# Tuning a nanobody against a DUF4402 domain-containing protein

The target, a DUF4402 domain-containing protein from Pseudomonadota: MKSVVVALIALFTLHLAYNASSATTADISTHNSDQFYDINMEILVSGEITSKPRIILKVGGSGSIELSSDEDNYLIAVQTGSPQIESGEVLVPTSFDFTYETQGEAGKINTRMNLPLGQTVYLGSKTNMDGDVQLNASINVIAEAPKW

The starting nanobody: EVQLVESGGGLVEAGGSLRLSCVASGLTSSISPMAWFRQVPGQEREFVSHIRLGDGSTYYADSVKGRFTISRDNAKNAMYLQMNELKPDDTAVYYCAARITSYEGGEPTAIVEFWGQGTQVTVSS

Predicted complex (target, then binder):
């Protein structure tokens, strides 16, 4: 996290200029329904990243995905609000509801917070018999979903 | 959790062939597209090829056109990459990737993206 919005934006815009999520503060403050949040998550088990899901949502939108295999069920639900500007920093209201069941053991990580842009943030963890499950996320604003 | 599991990597002489497989599990929705990427340590991950569920359309990076063929078994949520005429420059960790897109009124509203752990391909000269 950094107060890059005012003093460092002029210098760091070149480092992030190719990424729509690094748009100027003016672009972000004029957000509309055509912009998207690019949300990158990390799921860790016993300190090791096992999955890096990416969810791209319209600004202020929500989405979820249910994942299942022979012995595992996972649900990731994300809700977002409009960007807020506080002291020159863009913050995004978010709600993360991560529910999992693996080999008969269930757990949840539910977190509501205002996320700064471009920083990976710890969202929570839950102790399981086979090791801790942890969720981290970062969020950025982009003009459109990346093509492959 | 969605899991993408790659297999079929290994060591091969230049001019040889390998077939990579990627099996997706844990999904309750259709996956489209599925893709292959590759990465050499210290370099950015490079797009190789993708395939879409509906029309089965394919796309290839210029560096692999004519040598690589992507295909899919929709019943098994599996994707394959046939790599022919391999060159030392094809040496990399190959990653399987997949997307699930939600639409509202024909416009994307949410995209979920998944990646495998990678399989090493080494092409000796």
């Amino acid at each position: 996290m950094k107060s890059v919005v005012v003093a460092l934006i002029a210098l760091f815009t070149l480092h992030l200029a190719y990424n729509a999520s690094s748009a100027t503060t003016a672009d972000i403050s004029t957000h509309n329904s055509d912009q998207f949040y690019d949300i990158n998550m990390e799921i860790l088990v016993s300190g090791e990243i096992t999955s890096k899901p990416r969810i791209i949502l319209k600004v202020g939108g929500s989405g979820s995905i249910e994942l299942s295999s022979d012995e595992d069920n996972y649900l990731i639900a994300v809700q977002t609000g409009s960007p807020q500007i506080e002291s020159g920093e863009v913050l995004v209201p978010t709600s993360f509801d991560f529910t999992y069941e693996t080999q008969g053991e269930a757990g949840k990580i539910n977190t509501r917070m205002n996320l700064p842009l471009g920083q990976t943030v710890y969202l929570g963890s839950k102790t399981n018999m086979d090791g801790d499950v942890q969720l981290n996320a970062s969020i950025n604003v982009i003009a459109e979903a990346p093509k492959w | 959790e969605v899991q993408l599991v790659e297999s079929g990597g290994g060591l091969v002489e230049a001019g040889g062939s390998l077939r990579l497989s990627c099996v997706a599990s844990g999904l309750t929705s259709s996956i489209s597209p599925m893709a292959w990427f590759r990465q050499v340590p210290g370099q950015e991950r490079e797009f190789v090829s993708h395939i879409r569920l509906g029309d089965g359309s394919t796309y290839y990076a210029d560096s692999v056109k004519g040598r690589f063929t992507i295909s899919r078994d929709n019943a098994k949520n599996a994707m394959y990459l046939q790599m022919n005429e391999l060159k030392p420059d094809d040496t990399a960790v190959y990653y399987c990737a997949a997307r699930i897109t939600s639409y509202e009124g024909g416009e994307p509203t949410a995209i979920v993206e998944f990646w495998g752990q990678g399989t090493q391909v080494t092409v000796s000269s």

Numbering runs sequentially along each chain, with no antibody scheme. All structures and binding outcomes here are computed, not measured.

The site has two main parts. Target Trp148 sits among binder Pro33, Ala35, Phe37, Phe47, Ala97, Arg99 and Glu113. Nearby, the binder's CDR3 pairs with a target strand through backbone hydrogen bonds to Arg54, Ile56 and Lys58, while its side chains cover target Ile55, Ile65 and Leu67. Mutations are always in the binder, and the starting design is the first running best.

## 1. Ala35Phe, Arg99Gln, Ile111Tyr

Ala35 and Arg99 rest against target Trp148, and Arg99 also hydrogen-bonds to the target's Pro146 backbone. Ile111 pairs with and lies against target Ile56. Relative to the running best, these mutations make a poorer predicted binder. The design cannot be placed reliably. Phenylalanine may crowd the tryptophan, but the effects cannot be separated.

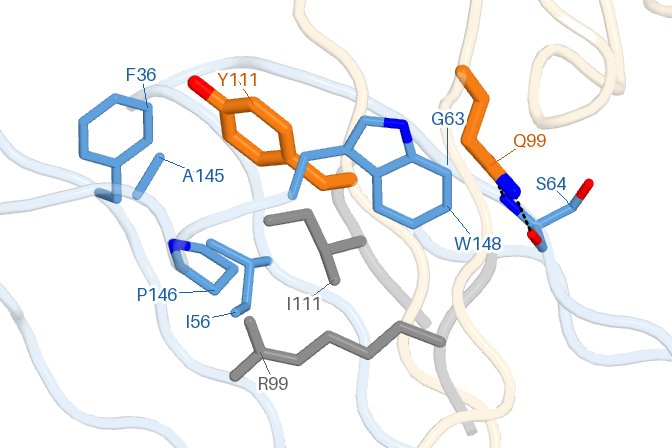
Ile111Tyr and Arg99Gln, with old side chains gray, new ones orange and target residues, including Ile56, Pro146 and Trp148, blue. The close-ups each come from a single predicted structure, whose polar contacts are dashed; the discussion ignores those that don't recur across predictions.

## 2. Gly26Ser, Leu27Ile, Ala98Lys

Gly26 grazes target Ser68, Leu27 has no lasting contact, and Ala98 brushes target Trp148. The combination appears detrimental to predicted binding. No dependable pose emerges. A long, charged lysine near the tryptophan pocket is one plausible cause.

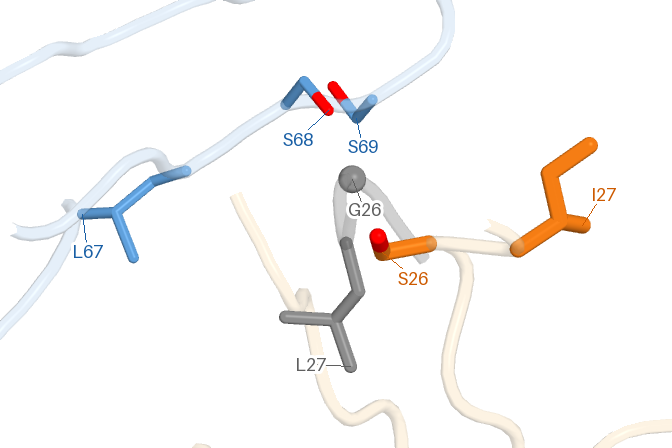
Gly26Ser and Leu27Ile with target Leu67, Ser68 and Ser69.

## 3. Ala98Pro, Thr109Asp, Phe114Tyr

Ala98 borders target Trp148, Thr109 pairs with the backbone of target Lys58, and Phe114 covers target Leu67. The modelled complex is likely far looser than with the running best. Its geometry is uncertain, though proline, lacking a backbone NH, could disrupt the strand leading into CDR3.

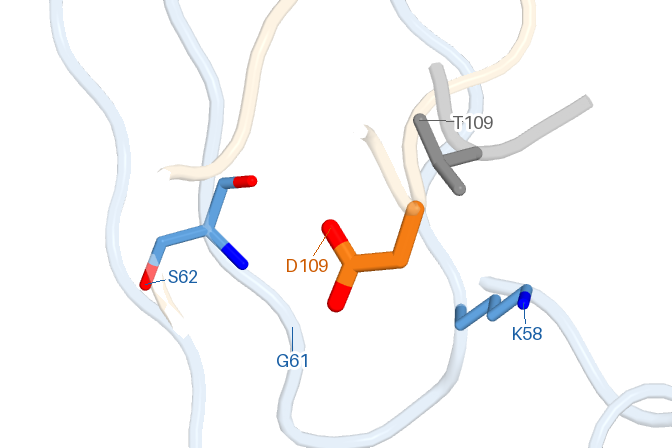
Thr109Asp with target Lys58, Gly61 and Ser62.

## 4. Arg99Lys

Arg99 contacts target Pro146 and Trp148, but also sits near the like charge of target Arg54. Lysine makes the nanobody a poorer predicted binder than the running best. No reliable contacts can be read. Since the charge is retained, arginine's reach or its flat, hydrogen-bonding guanidinium probably matters.

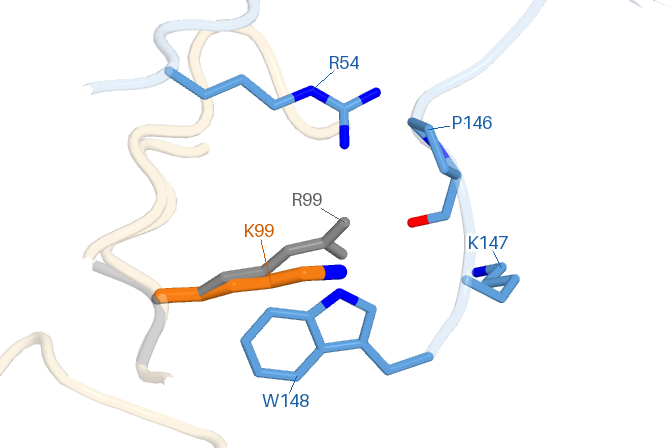
Arg99Lys laid onto the earlier pose, with target Arg54, Pro146 and Trp148.

## 5. Arg99Tyr

The same arginine, lying against target Trp148, now becomes neutral and aromatic. This appears strongly detrimental to predicted binding. The pose is unresolved, but any relief of repulsion from target Arg54 seems not to repay the loss of arginine's shape and hydrogen bonding.

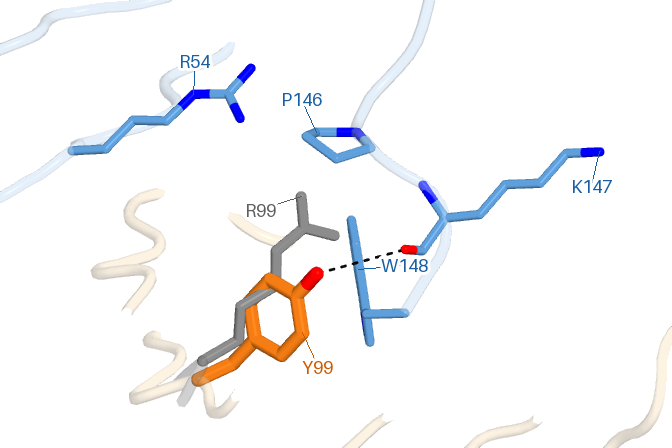
Arg99Tyr with target Arg54, Pro146 and Trp148.

## 6. Glu113Gly

Glu113 holds target Arg54 through backbone pairing and a salt bridge, hydrogen-bonds to target Trp148, and leans on both. With glycine, the complex is predicted to be far looser than with the running best. No trustworthy pose remains. Losing the side chain probably removes a link between the two parts of the site and makes the strand floppier.

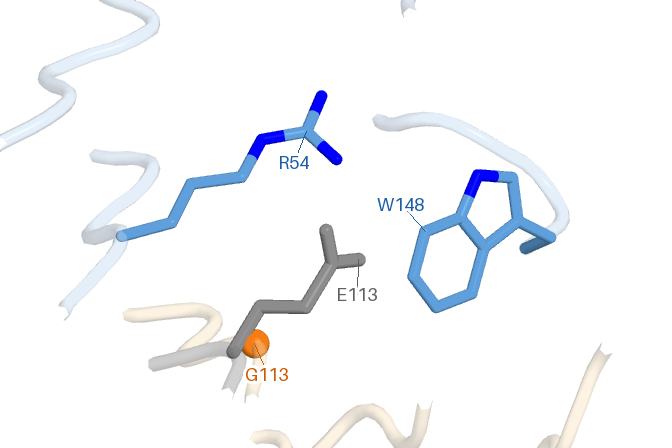
Glu113Gly with target Arg54 and Trp148.

## 7. Gly26Ala, Ala97Pro, Arg99Lys

Gly26 skims target Ser68, while Ala97 and Arg99 flank target Trp148. Relative to the running best, this is a far poorer predicted binder, with no settled placement. It does worse than Arg99Lys alone, perhaps because proline distorts the pocket's backbone.

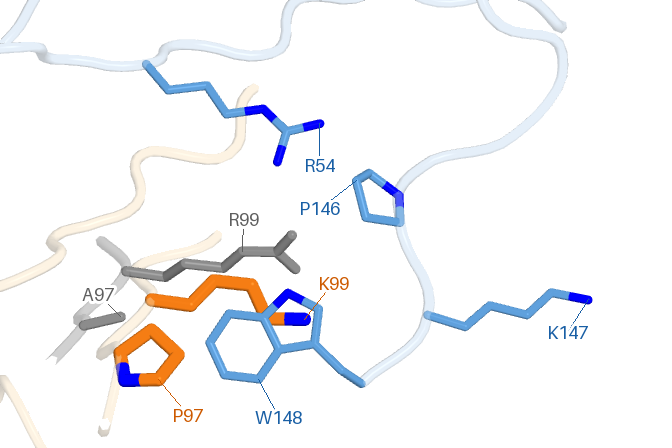
Arg99Lys and Ala97Pro with target Arg54, Pro146 and Trp148.

## 8. Pro33Ile

Pro33, in CDR1, lines the pocket for target Trp148. Isoleucine appears beneficial to predicted binding, and this design becomes the running best. Ile33 keeps the contact, the pose shifts, and binder His50 now meets the tryptophan too. The branched hydrophobic side chain may help enclose the indole ring.

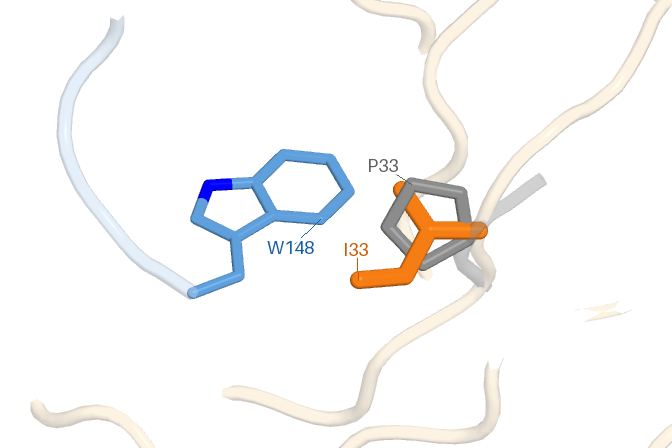
Pro33Ile with target Trp148, the old binder laid onto the new pose.

## 9. Ser102Asn, Thr109Pro, Val112Ile

In the shifted pose, Ser102 touches target Leu8, Thr109 pairs with target Lys58, and Val112 contacts target Val6, Leu8 and Ile55. The modelled complex is likely far tighter than with the running best, so all three mutations are carried forward.

The pose moves again. Asn102 hydrogen-bonds to the backbone and side chain of target Ser64, and Ile112 settles against target Ile55 and Ile65. Pro109 gives up the backbone bond and only grazes target Ile56, but binder Pro108 now lies against target Lys58. The backbone of binder Glu1 also bonds to target Ser69 and Asp72. New polar contacts, fuller packing and a stiffer loop could each contribute, but none is tested alone.

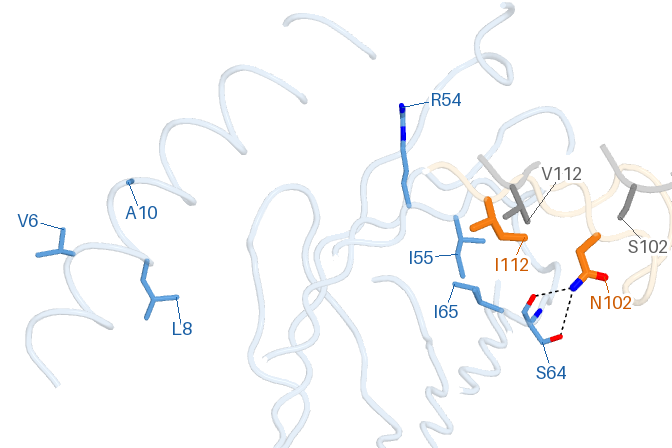
Val112Ile and Ser102Asn with target Val6, Leu8, Ile55, Ser64 and Ile65.

## 10. Gly26His

Gly26 lightly touches target Ser68 and Ser69. Histidine makes a poorer predicted binder than the running best. His26 merely brushes target Ser68, binder Glu1 loses its bonds to target Ser69 and Asp72, and binder Phe114 leaves target Pro53. The added bulk may displace this edge of the interface.

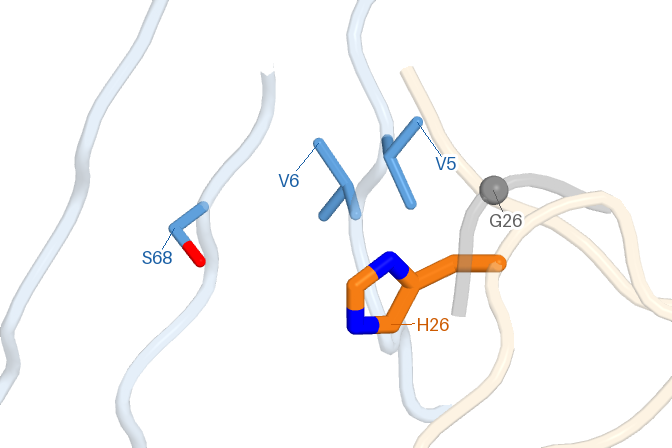
Gly26His with target Val5, Val6 and Ser68, the old binder laid onto the new pose.

## 11. Thr28Asn, Arg99Tyr, Glu113Tyr

Thr28 rests on target Ser68, Arg99 holds target Pro146 and Trp148, and Glu113 forms the salt bridge with target Arg54. Together, the mutations appear strongly detrimental to predicted binding. The binder's placement is unclear, but the result fits designs 5 and 6, where replacing Arg99 or Glu113 alone is very costly.

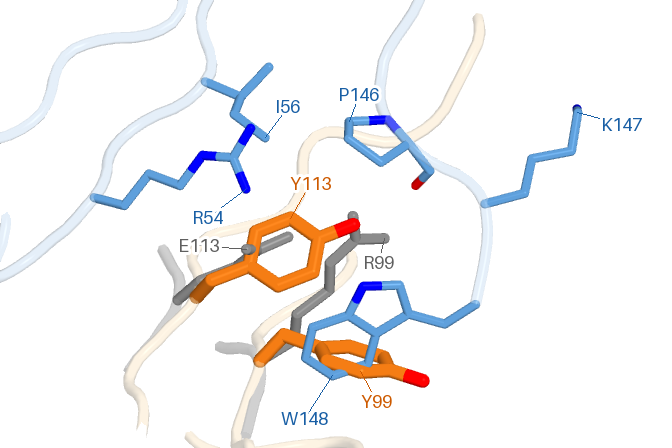
Glu113Tyr and Arg99Tyr laid onto the earlier pose, with target Arg54, Pro146 and Trp148.

## 12. Leu27Ala, Ile33Gly, Ile111Asn

Leu27 skims target Ser68, Ile33 abuts target Trp148, and Ile111 lies along target Ile56. The complex is expected to be far looser than with the running best. No convincing pose forms, plausibly because hydrophobic surface is stripped from both the pocket and the paired strand.

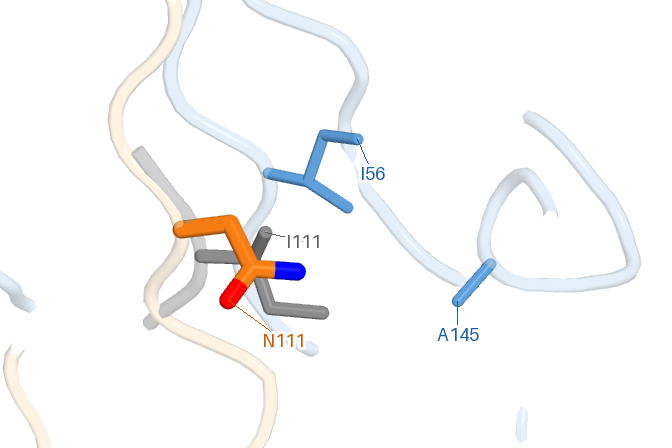
Ile111Asn with target Ile56 and Ala145.

## 13. Ala110Asn

Ala110 makes glancing contact with target Ile55, Ile56, Leu57 and Gly63. Relative to the running best, asparagine makes a far poorer predicted binder. Asn110 presses against target Leu57 and bonds to the target's Ser62 backbone, but binder Asn102 loses its bond to the target's Ser64 backbone. Fitting an amide into this tight, largely nonpolar spot probably costs more than the new bond returns.

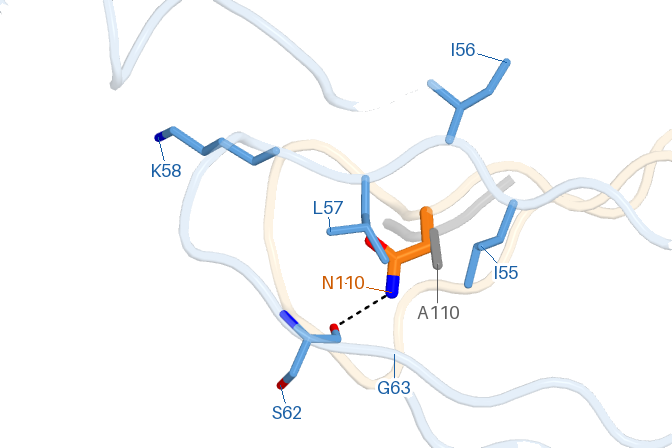
Ala110Asn with target Ile55, Leu57, Ser62 and Gly63.

## 14. Ala98Gly

Ala98 has only marginal contact with target Trp148. Glycine appears strongly detrimental to predicted binding. That faint contact persists, binder Leu27 reaches target Glu66, and binder Glu1 loses its bond to target Asp72. These changes hardly explain so large a loss. The methyl group may brace the base of CDR3.

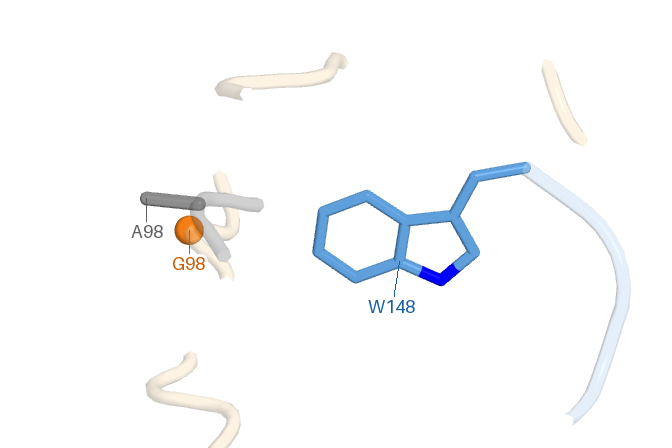
Ala98Gly with target Trp148.

## 15. Thr101Ile

Thr101, in CDR3, has no consistent contact with the target. With isoleucine, the modelled complex is likely tighter than with the running best, and the mutation is kept. Ile101 also stays off the target, while binder Glu104 gains a hydrogen bond to target Ser64 and binder Glu1 loses its bond to target Ser69. The benefit is presumably indirect, through loop shape.

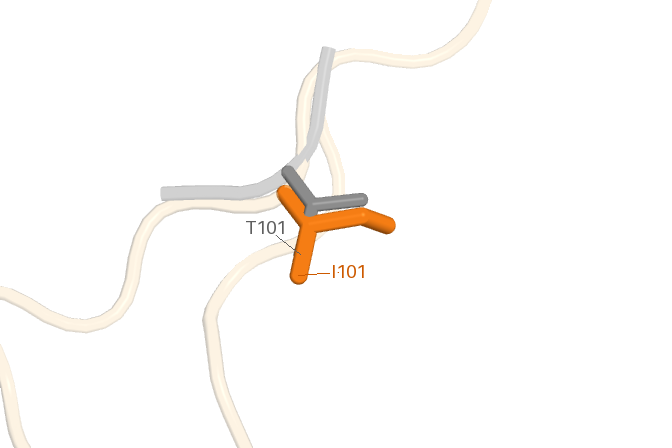
Thr101Ile, with no target residue close enough to draw.

## 16. Leu27Val, Thr28Asn, Ala98Val

Leu27 grazes target Leu67 and Ser68, Thr28 brushes that same serine, and Ala98 borders target Trp148. The mutations make a binder predicted to be about equivalent to the running best, so they are not kept. Asn28 sits more snugly against target Ser68, both valines remain peripheral, and binder Glu104 loses its bond to target Ser64. Small gains and losses may cancel.

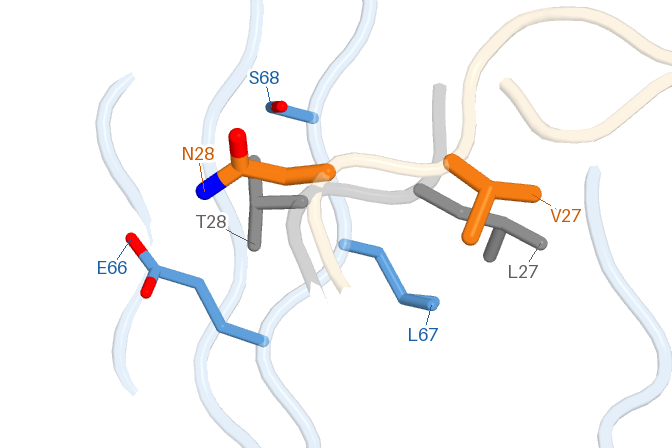
Thr28Asn and Leu27Val with target Glu66, Leu67 and Ser68.

## What this target wants

The best overall is design 15, carrying Pro33Ile, Thr101Ile, Ser102Asn, Thr109Pro and Val112Ile. Its interface is confidently modelled, and its predicted binding is far better than the starting design's.

Its sequence: EVQLVESGGGLVEAGGSLRLSCVASGLTSSISIMAWFRQVPGQEREFVSHIRLGDGSTYYADSVKGRFTISRDNAKNAMYLQMNELKPDDTAVYYCAARIINYEGGEPPAIIEFWGQGTQVTVSS

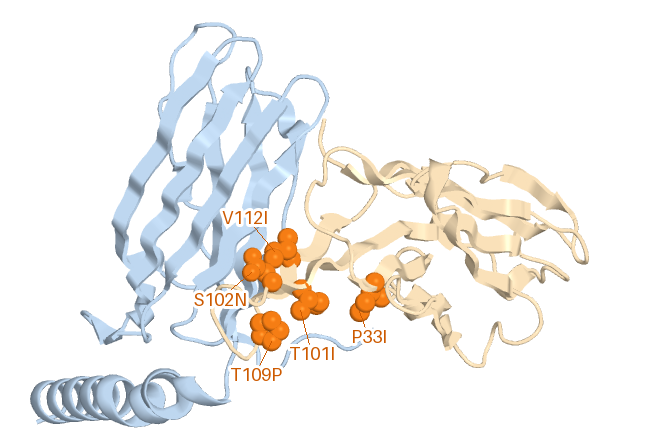
The final complex, with the target pale blue, the binder pale orange and side chains that differ from the start as orange spheres.

The predictions favor enclosing target Trp148 with binder Ile33, Phe37, Phe47 and His50, alongside small alanines at 35 and 97. They favor arginine at binder position 99, reaching the target's Pro146 backbone, and glutamate at 113, bridging to target Arg54. Even lysine is a poor substitute for that arginine.

Along the target's strands, they favor backbone pairing through binder Ile111 and Glu113, with hydrophobic Ile100 and Ile112 on target Ile65 and binder Phe114 on target Pro53 and Leu67. The binder's polar Asn102 and Glu104 suit target Ser64, while its Ile101 and Pro109 may shape the loop.

In the binder, the predictions disfavor asparagine at 110, histidine at 26 and glycine at 98 or 113. Proline at 97 or 98 is also suspect, though seen only in combination. Alanines 98 and 110 show that a position can matter greatly while scarcely touching the target.